# Shaping an antibody interface against a leucine-rich repeat protein

The starting design was an antibody Fv directed at a leucine-rich repeat domain-containing protein from Blautia obeum.

Target sequence, possibly a single domain: MSSVKVGRSVRLIGKQCFYGCKKLRTLNIQSPGLSQKYTGSNAFKGTPAKMKVYVPRKQAKNYKKLFLKRGMRKTVTFKGIR

Starting Fv: VH: QVQLQQSGAELARPGASVKLSCKASGYTFTFLIISWVKQRTGQGLEWIGENFIYIGVTYHNEKFRGKATLTADKSSSTAYVQLSSLTSEDSAVYFCARLPDTGGSAYWGQGTLVTVSA VL: DVLMTQTPLSLPVSLGDQASISCRSSQSLLDTQGNNYLEWYLQKPGQSPKLLIYKGSNRASGVPDRFSGSGSGTDFTLKISRVEAEDLGVYYCFQQLEESSTFGGGTKLEIK

The predicted pose of the binder on its target:
């Protein structure tokens, strides 16, 4: 799975949802409603160092902090869209 | 206006099980989380857990793991809590609630009294 | 689990007094966005709890401005500037920062 879209209405990302997804290259987060409570532990642990993460522009700083807390590598590229 | 309507009072024997319901109404929901809260007479509130009605995911207070099982019927927007292996410690009022998530609104059911007696 | 400690357990007042209730959490309640996931509820006898304050300091709709919430991280305070008879009951703080949520033990606001 090299590309994943998280739709606009998604409010929950489960524990370890993308755990160990080494082939993940592009993550398109359309949802503006992600929160710490509902973004599960280690959701992004084991995802690649080289990955592009597209997020709503208003959420870019907040989602970067959140996804790092949930195991995403600091080396990934975050790009705010819209 | 959002309403949470809970099922009626339950009288049960030790060792039995009861299943309490909480029906949400008032508008069409696209996202609904129902929390369950226990209150013994004269005591404080205890969070039991919550159920993401349309997704089927639950979060639990570890104290209630094995005691309370949270389920739902998404076609009727109804949440359930089943209490198993009842003892006198389970005698309480059980509330359902839709607690604040991104907005500043909370909605509570009226509560269901469960009485466990021999 | 996050432990929530309320003080005092009972707060006797005269009508018109200022009242102050403390809630302390064993872990910070700040999320990655800087919001405190701390709520205050009032429960009157025989009634369901009612929301007063959410995210630490925001008054819920219809809540009088004599109620204010303050604090951040681990220490939170609910203040009532002039207690009225309708304010009597038990106050609970509640955290919902992570998967497991916790109520404080409650503070009973009652007449001296």
């Amino acid at each position: 799975m090299s590309s994943v879209k998280v739709g606009r209405s998604v409010r929950l990302i489960g524990k370890q949802c993308f755990y160990g997804c080494k082939k993940l290259r592009t993550l398109n987060i359309q949802s503006p409603g992600l929160s710490q409570k509902y973004t599960g532990s280690n959701a992004f642990k084991g995802t690649p160092a080289k990955m592009k993460v597209y997020v709503p522009r208003k959420q870019a700083k907040n989602y970067k902090k959140l996804f790092l807390k949930r195991g995403m590598r600091k080396t990934v590229t975050f790009k705010g869209i819209r | 206006q959002v309403q949470l309507q809970q099922s009626g009072a339950e009288l049960a024997r030790p060792g039995a099980s009861v299943k309490l319901s909480c029906k949400a109404s008032g508008y069409t929901f696209t996202f609904l989380i129902i929390s369950w809260v226990k209150q013994r007479t004269g005591q404080g509130l205890e969070w039991i857990g919550e159920n993401f009605i349309y997704i089927g995911v639950t979060y639990h207070n570890e104290k209630f793991r094995g005691k309370a099982t949270l389920t739902a019927d998404k076609s009727s927007s109804t949440a359930y809590v089943q209490l198993s292996s009842l003892t006198s410690e389970d005698s309480a009022v059980y509330f359902c609630a839709r607690l604040p998530d991104t907005g500043g609104s909370a909605y509570w059911g009226q509560g269901t009294l469960v009485t466990v007696s021999a | 689990d996050v432990l929530m400690t309320q003080t005092p357990l009972s707060l006797p007042v005269s009508l018109g007094d200022q009242a102050s209730i403390s809630c302390r959490s064993s872990q910070s309640l700040l999320d990655t966005q800087g919001n405190n996931y701390l709520e205050w509820y009032l429960q009157k006898p025989g009634q369901s709890p009612k929301l007063l304050i959410y995210k630490g300091s925001n008054r819920a709709s219809g809540v009088p401005d004599r109620f204010s919430g303050s604090g951040s991280g681990t220490d939170f305070t609910l203040k009532i500037s002039r207690v009225e008879a309708e304010d009597l009951g038990v106050y609970y703080c509640f955290q919902q920062l992570e998967e497991s949520s916790t109520f404080g033990g409650g503070t009973k606001l009652e007449i001296k």

All structures and binding outcomes here were calculated by a model, not measured. Numbering is sequential along each chain. Antibody residues carry VH or VL, and residues without a chain label belong to the target.

The Fv sat across several target loops and a neighboring helical surface. VH F31 and VH D101 met R11, while VH I33, F52, I55, V57 and Y59 formed a largely nonpolar patch over L12 and Y38. VH E50, VL Q96 and VL S101 converged on K37. VL D31, T32 and Q33 lay along Q36 and the helical residues N62, K65, L66 and K69, while VL E98 and VL E99 paired with R70 and K15, respectively.

Each variant was built from and compared with the template, the best design up to that point.

## Variant 1

The first variant combined VH V57S + VH D101Y + VL D31P. In the starting design, these positions touched L12, formed a salt bridge with R11 and rested against Q36, respectively. Predicted binding was greatly reduced, and the model found no reliable placement for the Fv. Lost nonpolar surface, a lost charge or proline's backbone constraint could each have contributed.

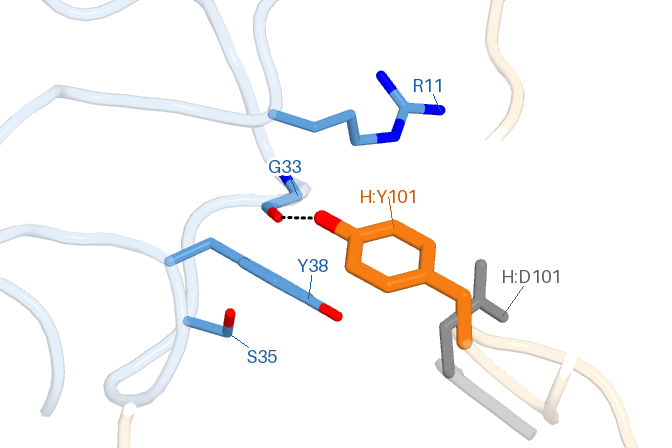
VH D101Y is shown near R11, S35 and Y38, with the old side chain gray, the new one orange and target residues blue. Dashes in these pictures mark polar contacts in a single prediction; the description keeps to bonds found in a majority of the models.

## Variant 2

In VH T58V + VH T102G + VL S101Y, VH T58 had no persistent contact, VH T102 only grazed R11, and VL S101 hydrogen-bonded to K37. The calculation strongly disfavored the combination and left its pose uncertain. Tyrosine may have been too bulky for the serine's place beside K37.

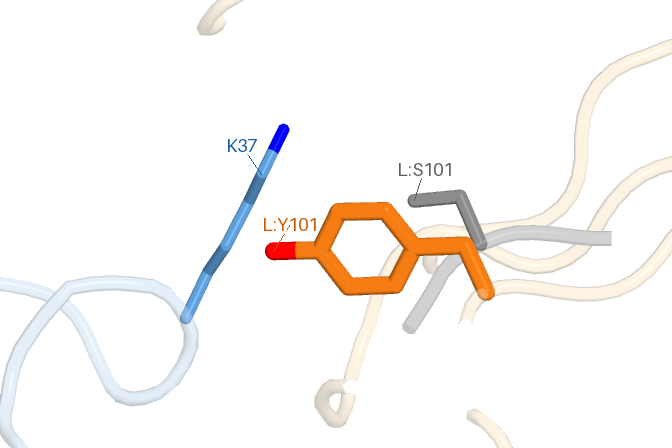
VL S101Y is shown beside K37.

## Variant 3

VH I33V + VL E98D shortened two side chains: an isoleucine against Y38, and a glutamate that hydrogen-bonded to Q36 and paired with R70. The variant was inferior by the score, with no dependable pose. Both changes preserved chemical character, suggesting that reach mattered at one or both positions.

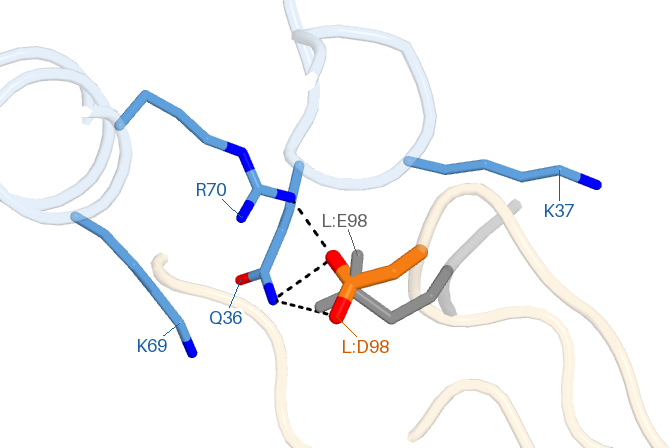
VL E98D is shown with Q36, K37, K69 and R70.

## Variant 4

VH I33F + VL Q96Y placed aromatic rings at the isoleucine contacting Y38 and the glutamine that lay against K37 and hydrogen-bonded to it. By the model, this Fv was far less likely to bind, and no clear complex emerged. The rings may have crowded these adjacent target residues.

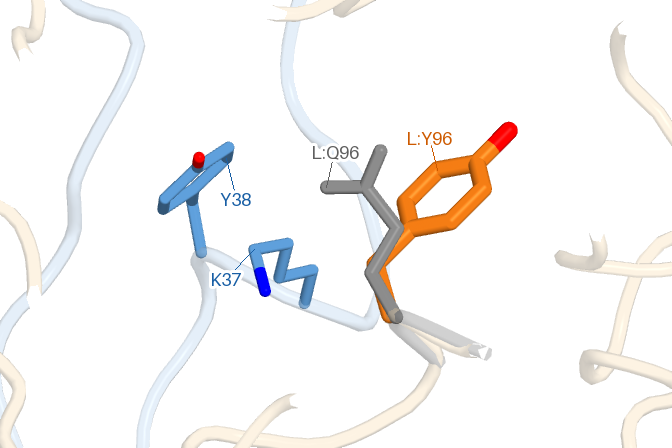
VL Q96Y is shown with K37 and Y38.

## Variant 5

VH T102G + VL Q96G removed the side chains that brushed R11 and hydrogen-bonded to K37. The pair was predicted to be highly deleterious, and the binding geometry was unresolved. Losing the glutamine's bond was a plausible cause, although two glycines could also have loosened the loops.

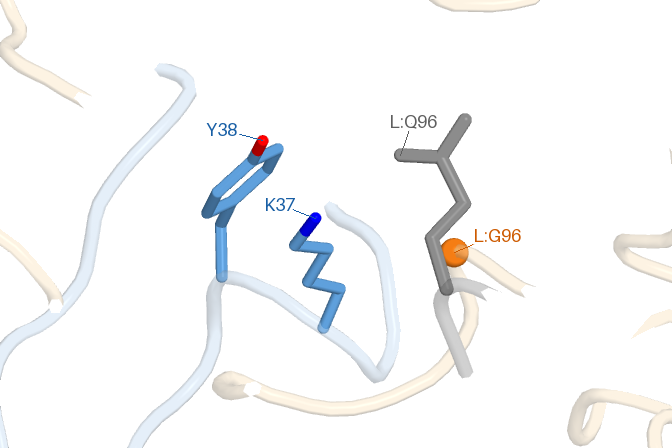
VL Q96G is shown with K37 and Y38.

## Variant 6

The next changes were VH Y59I + VH T102S + VL T32S. VH Y59 contacted Y38, and VH T102 skimmed R11. VL T32 made a backbone hydrogen bond to Q36 and nestled against K65, L66 and K69. Predicted binding was reduced, without a trustworthy pose. Removing the aromatic ring or the VL threonine's methyl group may have loosened the fit.

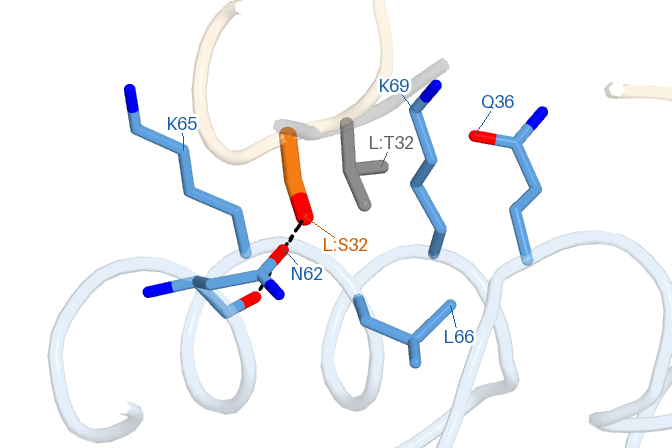
VL T32S is shown with Q36, N62, K65, L66 and K69.

## Variant 7

VH F29D + VL Q33R replaced a phenylalanine with no lasting target contact and a glutamine beside N62. Predicted binding was improved, and the variant became the template.

VH D29 formed a salt bridge with R11, while VL R33 stayed against N62 and hydrogen-bonded to Q59. Elsewhere, VH F31 gained contact with Y38, VL T32 hydrogen-bonded to N62, and VL L97 met Q36. A complementary charge and a longer hydrogen-bond donor probably extended the interface, though their contributions could not be separated.

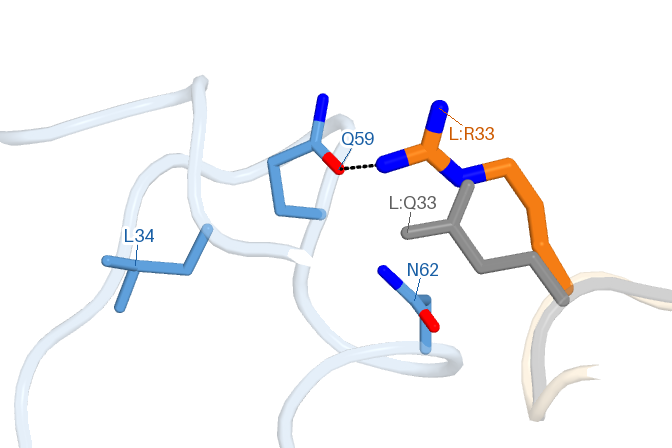
VL Q33R is shown with L34, Q59 and N62.

## Variant 8

VH I33E + VL R33D introduced acids in place of the isoleucine against Y38 and the arginine contacting Q59 and N62. The result was far inferior by the score and could not be placed reliably. Burying a charge beside Y38 would probably be costly, and aspartate lacked arginine's reach and donor groups.

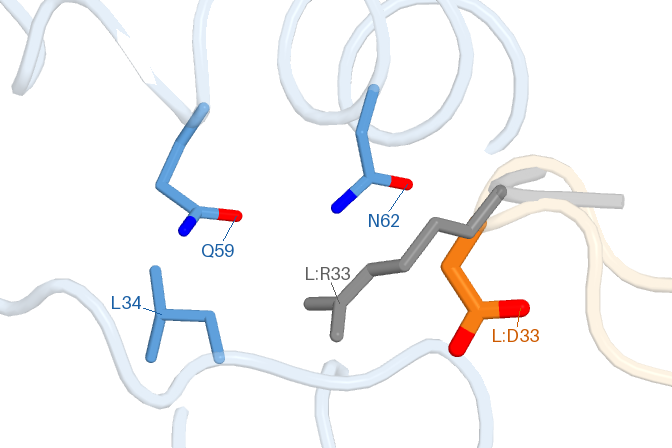
VL R33D is overlaid on the earlier design's pose near L34, Q59 and N62.

## Variant 9

In VH F52Y + VL E99D, the original phenylalanine lay against L12 and Y38, and the glutamate formed a salt bridge with K15. The model judged binding much less likely and settled on no convincing pose. The added hydroxyl may have suited the nonpolar patch poorly, or the shorter acid may have missed K15.

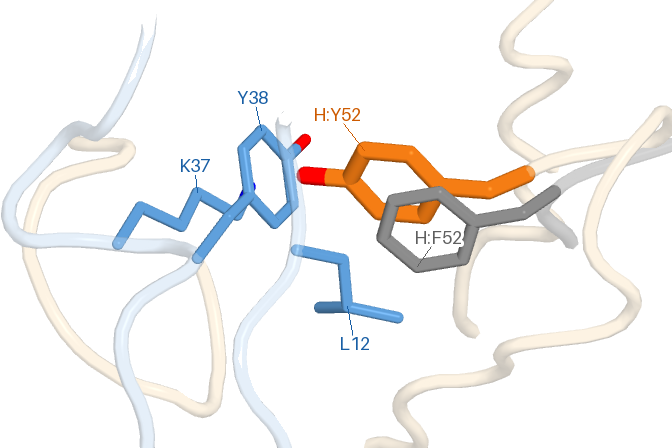
VH F52Y is overlaid on the earlier design's pose near L12, K37 and Y38.

## Variant 10

VH D29E + VH F31Q altered the aspartate paired with R11 and the ring touching R11 and Y38. The calculation disfavored this variant.

VH E29 held no steady contact. VH Q31 remained against R11, adding a backbone hydrogen bond, but lost Y38, which VH E50 now lay against. The new contacts apparently did not compensate for the lost salt bridge and aromatic packing.

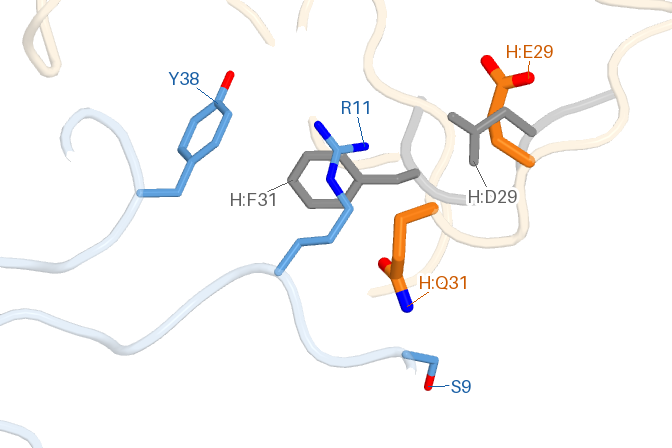
VH F31Q and VH D29E are shown with S9, R11 and Y38.

## Variant 11

VH F52Y + VL Q96A changed the ring contacting L12 and Y38 and the amide bonded to K37. Predicted binding fell sharply, and the pose was uncertain. Alanine could not supply the side-chain hydrogen bond, but VH F52Y had now appeared in two disfavored variants, so either change remained suspect.

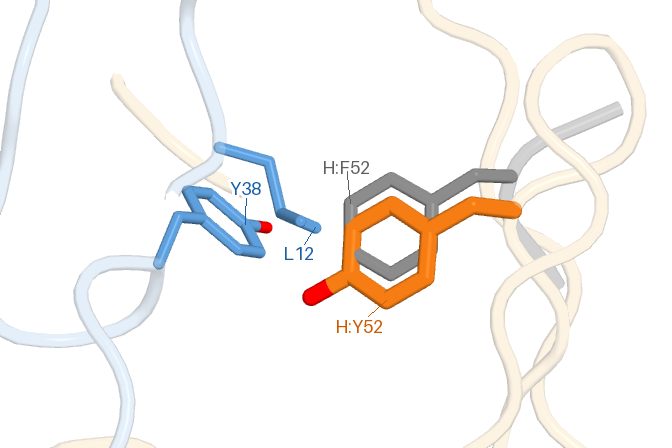
VH F52Y is shown with L12 and Y38.

## Variant 12

VH F31E + VH F52E + VL R33E placed glutamates at the ring touching R11 and Y38, the ring touching L12 and Y38, and the arginine contacting Q59 and N62. The set was predicted to be severely deleterious and yielded no credible complex. Although the site was rich in basic residues, negative charge was probably a poor substitute for nonpolar packing.

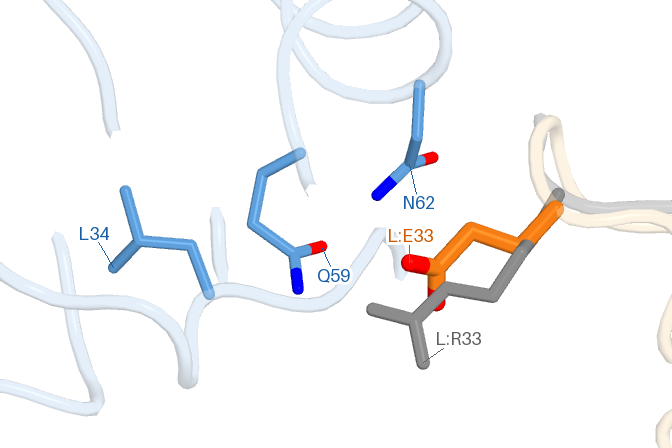
VL R33E is overlaid on the earlier design's pose near L34, Q59 and N62.

## Variant 13

In VH D101E + VL L97T, the aspartate had paired with R11, while the leucine had touched Q36 and shared a main-chain hydrogen bond with K37. The variant was less likely to bind, by the model.

VH E101 kept the salt bridge, but VL T97 only brushed Q36 and K37. This suggested a loss on the VL side, although the longer acid might also have carried a cost.

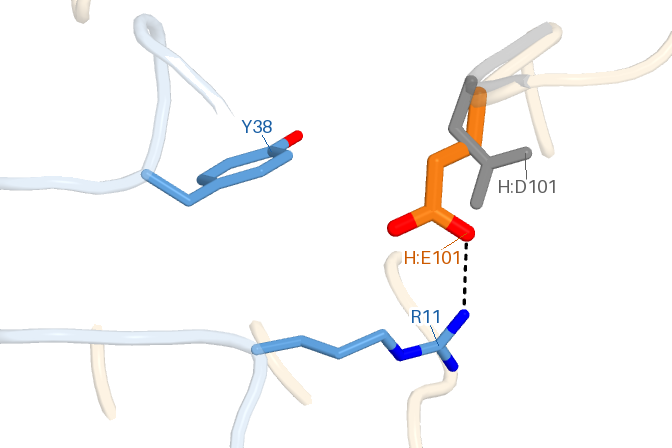
VH D101E is shown with R11 and Y38.

## Variant 14

VH F31D + VH Y59R + VL T32S replaced both VH rings, which contacted Y38 and, for VH F31, also R11. The threonine had hydrogen-bonded to Q36 and N62 and touched K65 and L66. The calculation heavily disfavored the variant and gave no secure pose. Exchanging two aromatic neighbors of Y38 for charges may have disrupted that patch.

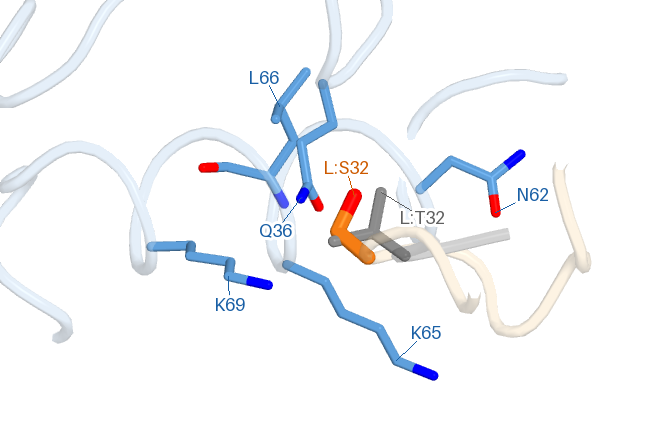
VL T32S is shown with Q36, N62, K65, L66 and K69.

## Variant 15

VH F52L + VL L30Q exchanged the phenylalanine against L12 and Y38 and a leucine in glancing contact with Q36. This variant was superior by the score, and both changes entered the template.

VH L52 retained both partners, so an aromatic ring was not required there. VL Q30 made no persistent contact. Leucine may have fitted the patch better, but the contacts alone did not explain the gain.

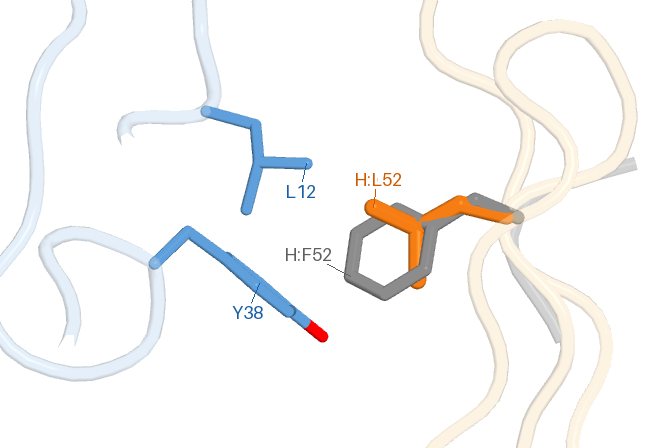
VH F52L is shown with L12 and Y38.

## Variant 16

VH L52M + VH D101Y + VL R33Y changed the leucine against L12 and Y38, the aspartate paired with R11, and the arginine, which by now touched only N62. The combination was predicted to be beneficial and became the template.

VH M52 kept both contacts. VH Y101 gave up the salt bridge, lay against S35, K37 and Y38, and hydrogen-bonded to the K37 backbone. VH Y59 also gained packing and a hydrogen bond to that backbone at K37. VL Y33 stayed beside N62 and bonded to the L34 backbone, while VL T32 lost its bond to N62.

Closer enclosure of the K37 loop probably outweighed the losses. VH D101Y had also been in variant 1, so its effect evidently depended on context or was masked there by the accompanying changes.

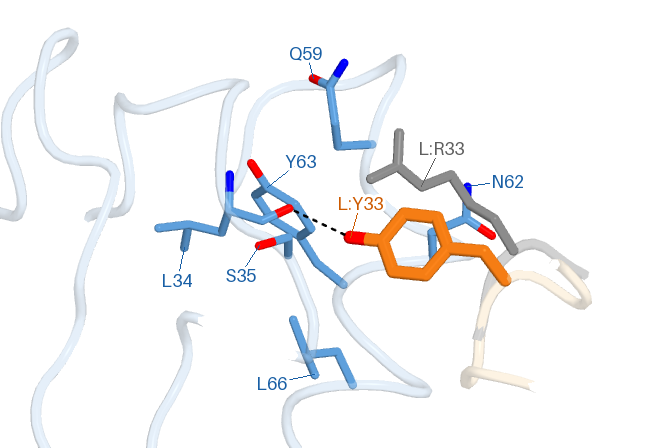
VL R33Y is shown with L34, S35, N62 and L66.

## Variant 17

VH I55N + VH Y59K replaced the isoleucine on L12 and the tyrosine that contacted K37 and Y38 and bonded to the K37 backbone. Predicted binding was reduced.

Both new residues kept their neighbors, but VH K59 lacked the hydrogen bond. VH Y101 lost its packing against K37 and bonded to the G33 backbone, while VL Y33 gained S35 and L66. A polar amide beside L12 and a positive charge beside K37 were probably poorer matches.

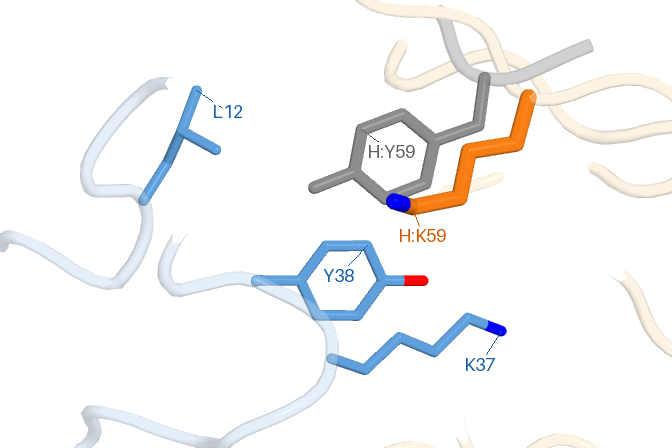
VH Y59K is shown with L12, K37 and Y38.

## Variant 18

VH T102D + VL Y33R changed a threonine without steady contact and the tyrosine that touched N62 and bonded to the L34 backbone. The calculation favored the variant, and both changes were kept.

VH D102 had no steady partner either. VL R33 touched N62 without bonding to L34, and VL T32 regained its hydrogen bond to N62. That bond, or long-range attraction between the aspartate and the basic target, may have helped, but the contacts gave no clear explanation.

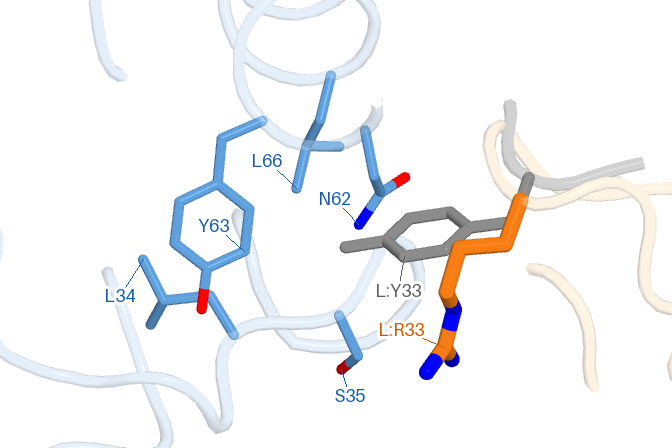
VL Y33R is shown with L34, S35, N62 and L66.

## The final design and the target's preferences

Variant 18 was the best overall, with a confidently modelled interface and predicted binding far better than at the start. It carried VH F29D + VH F52M + VH D101Y + VH T102D + VL L30Q + VL Q33R.

Final Fv: VH: QVQLQQSGAELARPGASVKLSCKASGYTDTFLIISWVKQRTGQGLEWIGENMIYIGVTYHNEKFRGKATLTADKSSSTAYVQLSSLTSEDSAVYFCARLPYDGGSAYWGQGTLVTVSA VL: DVLMTQTPLSLPVSLGDQASISCRSSQSLQDTRGNNYLEWYLQKPGQSPKLLIYKGSNRASGVPDRFSGSGSGTDFTLKISRVEAEDLGVYYCFQQLEESSTFGGGTKLEIK

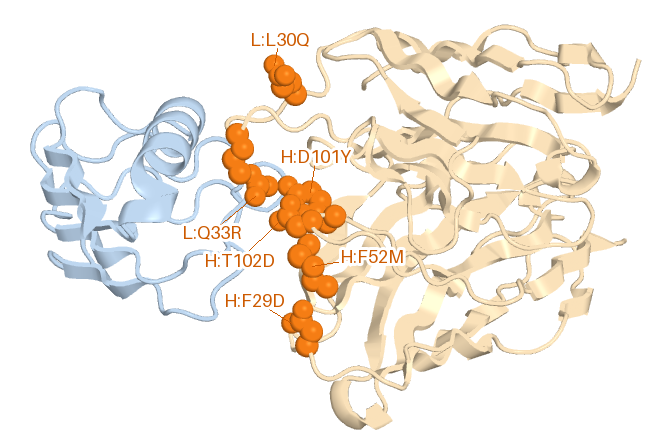
The final complex is shown with the target pale blue, the binder pale orange and side chains that differ from the start as orange spheres.

Because changes were always made together, preferences at single positions remained inferences. The predictions favored nonpolar or aromatic cover for L12 and Y38, supplied by VH F31, I33, I55 and V57, with methionine or leucine at VH 52. Around K37, they favored VH E50, the polar VL Q96 and small VL S101, and tyrosines at VH 59 and 101 that bonded to the target backbone.

At the margins, the model favored acids of suitable length, with VH D29 facing R11 and VL E98 facing R70. Along Q36 and the helical surface, it retained VL D31, VL T32 and an arginine at VL 33.

The predictions argued against charges in the nonpolar patch, tyrosine at VH 52, acids at VL 33, replacement of VL Q96, and shortening side chains that already reached their partners.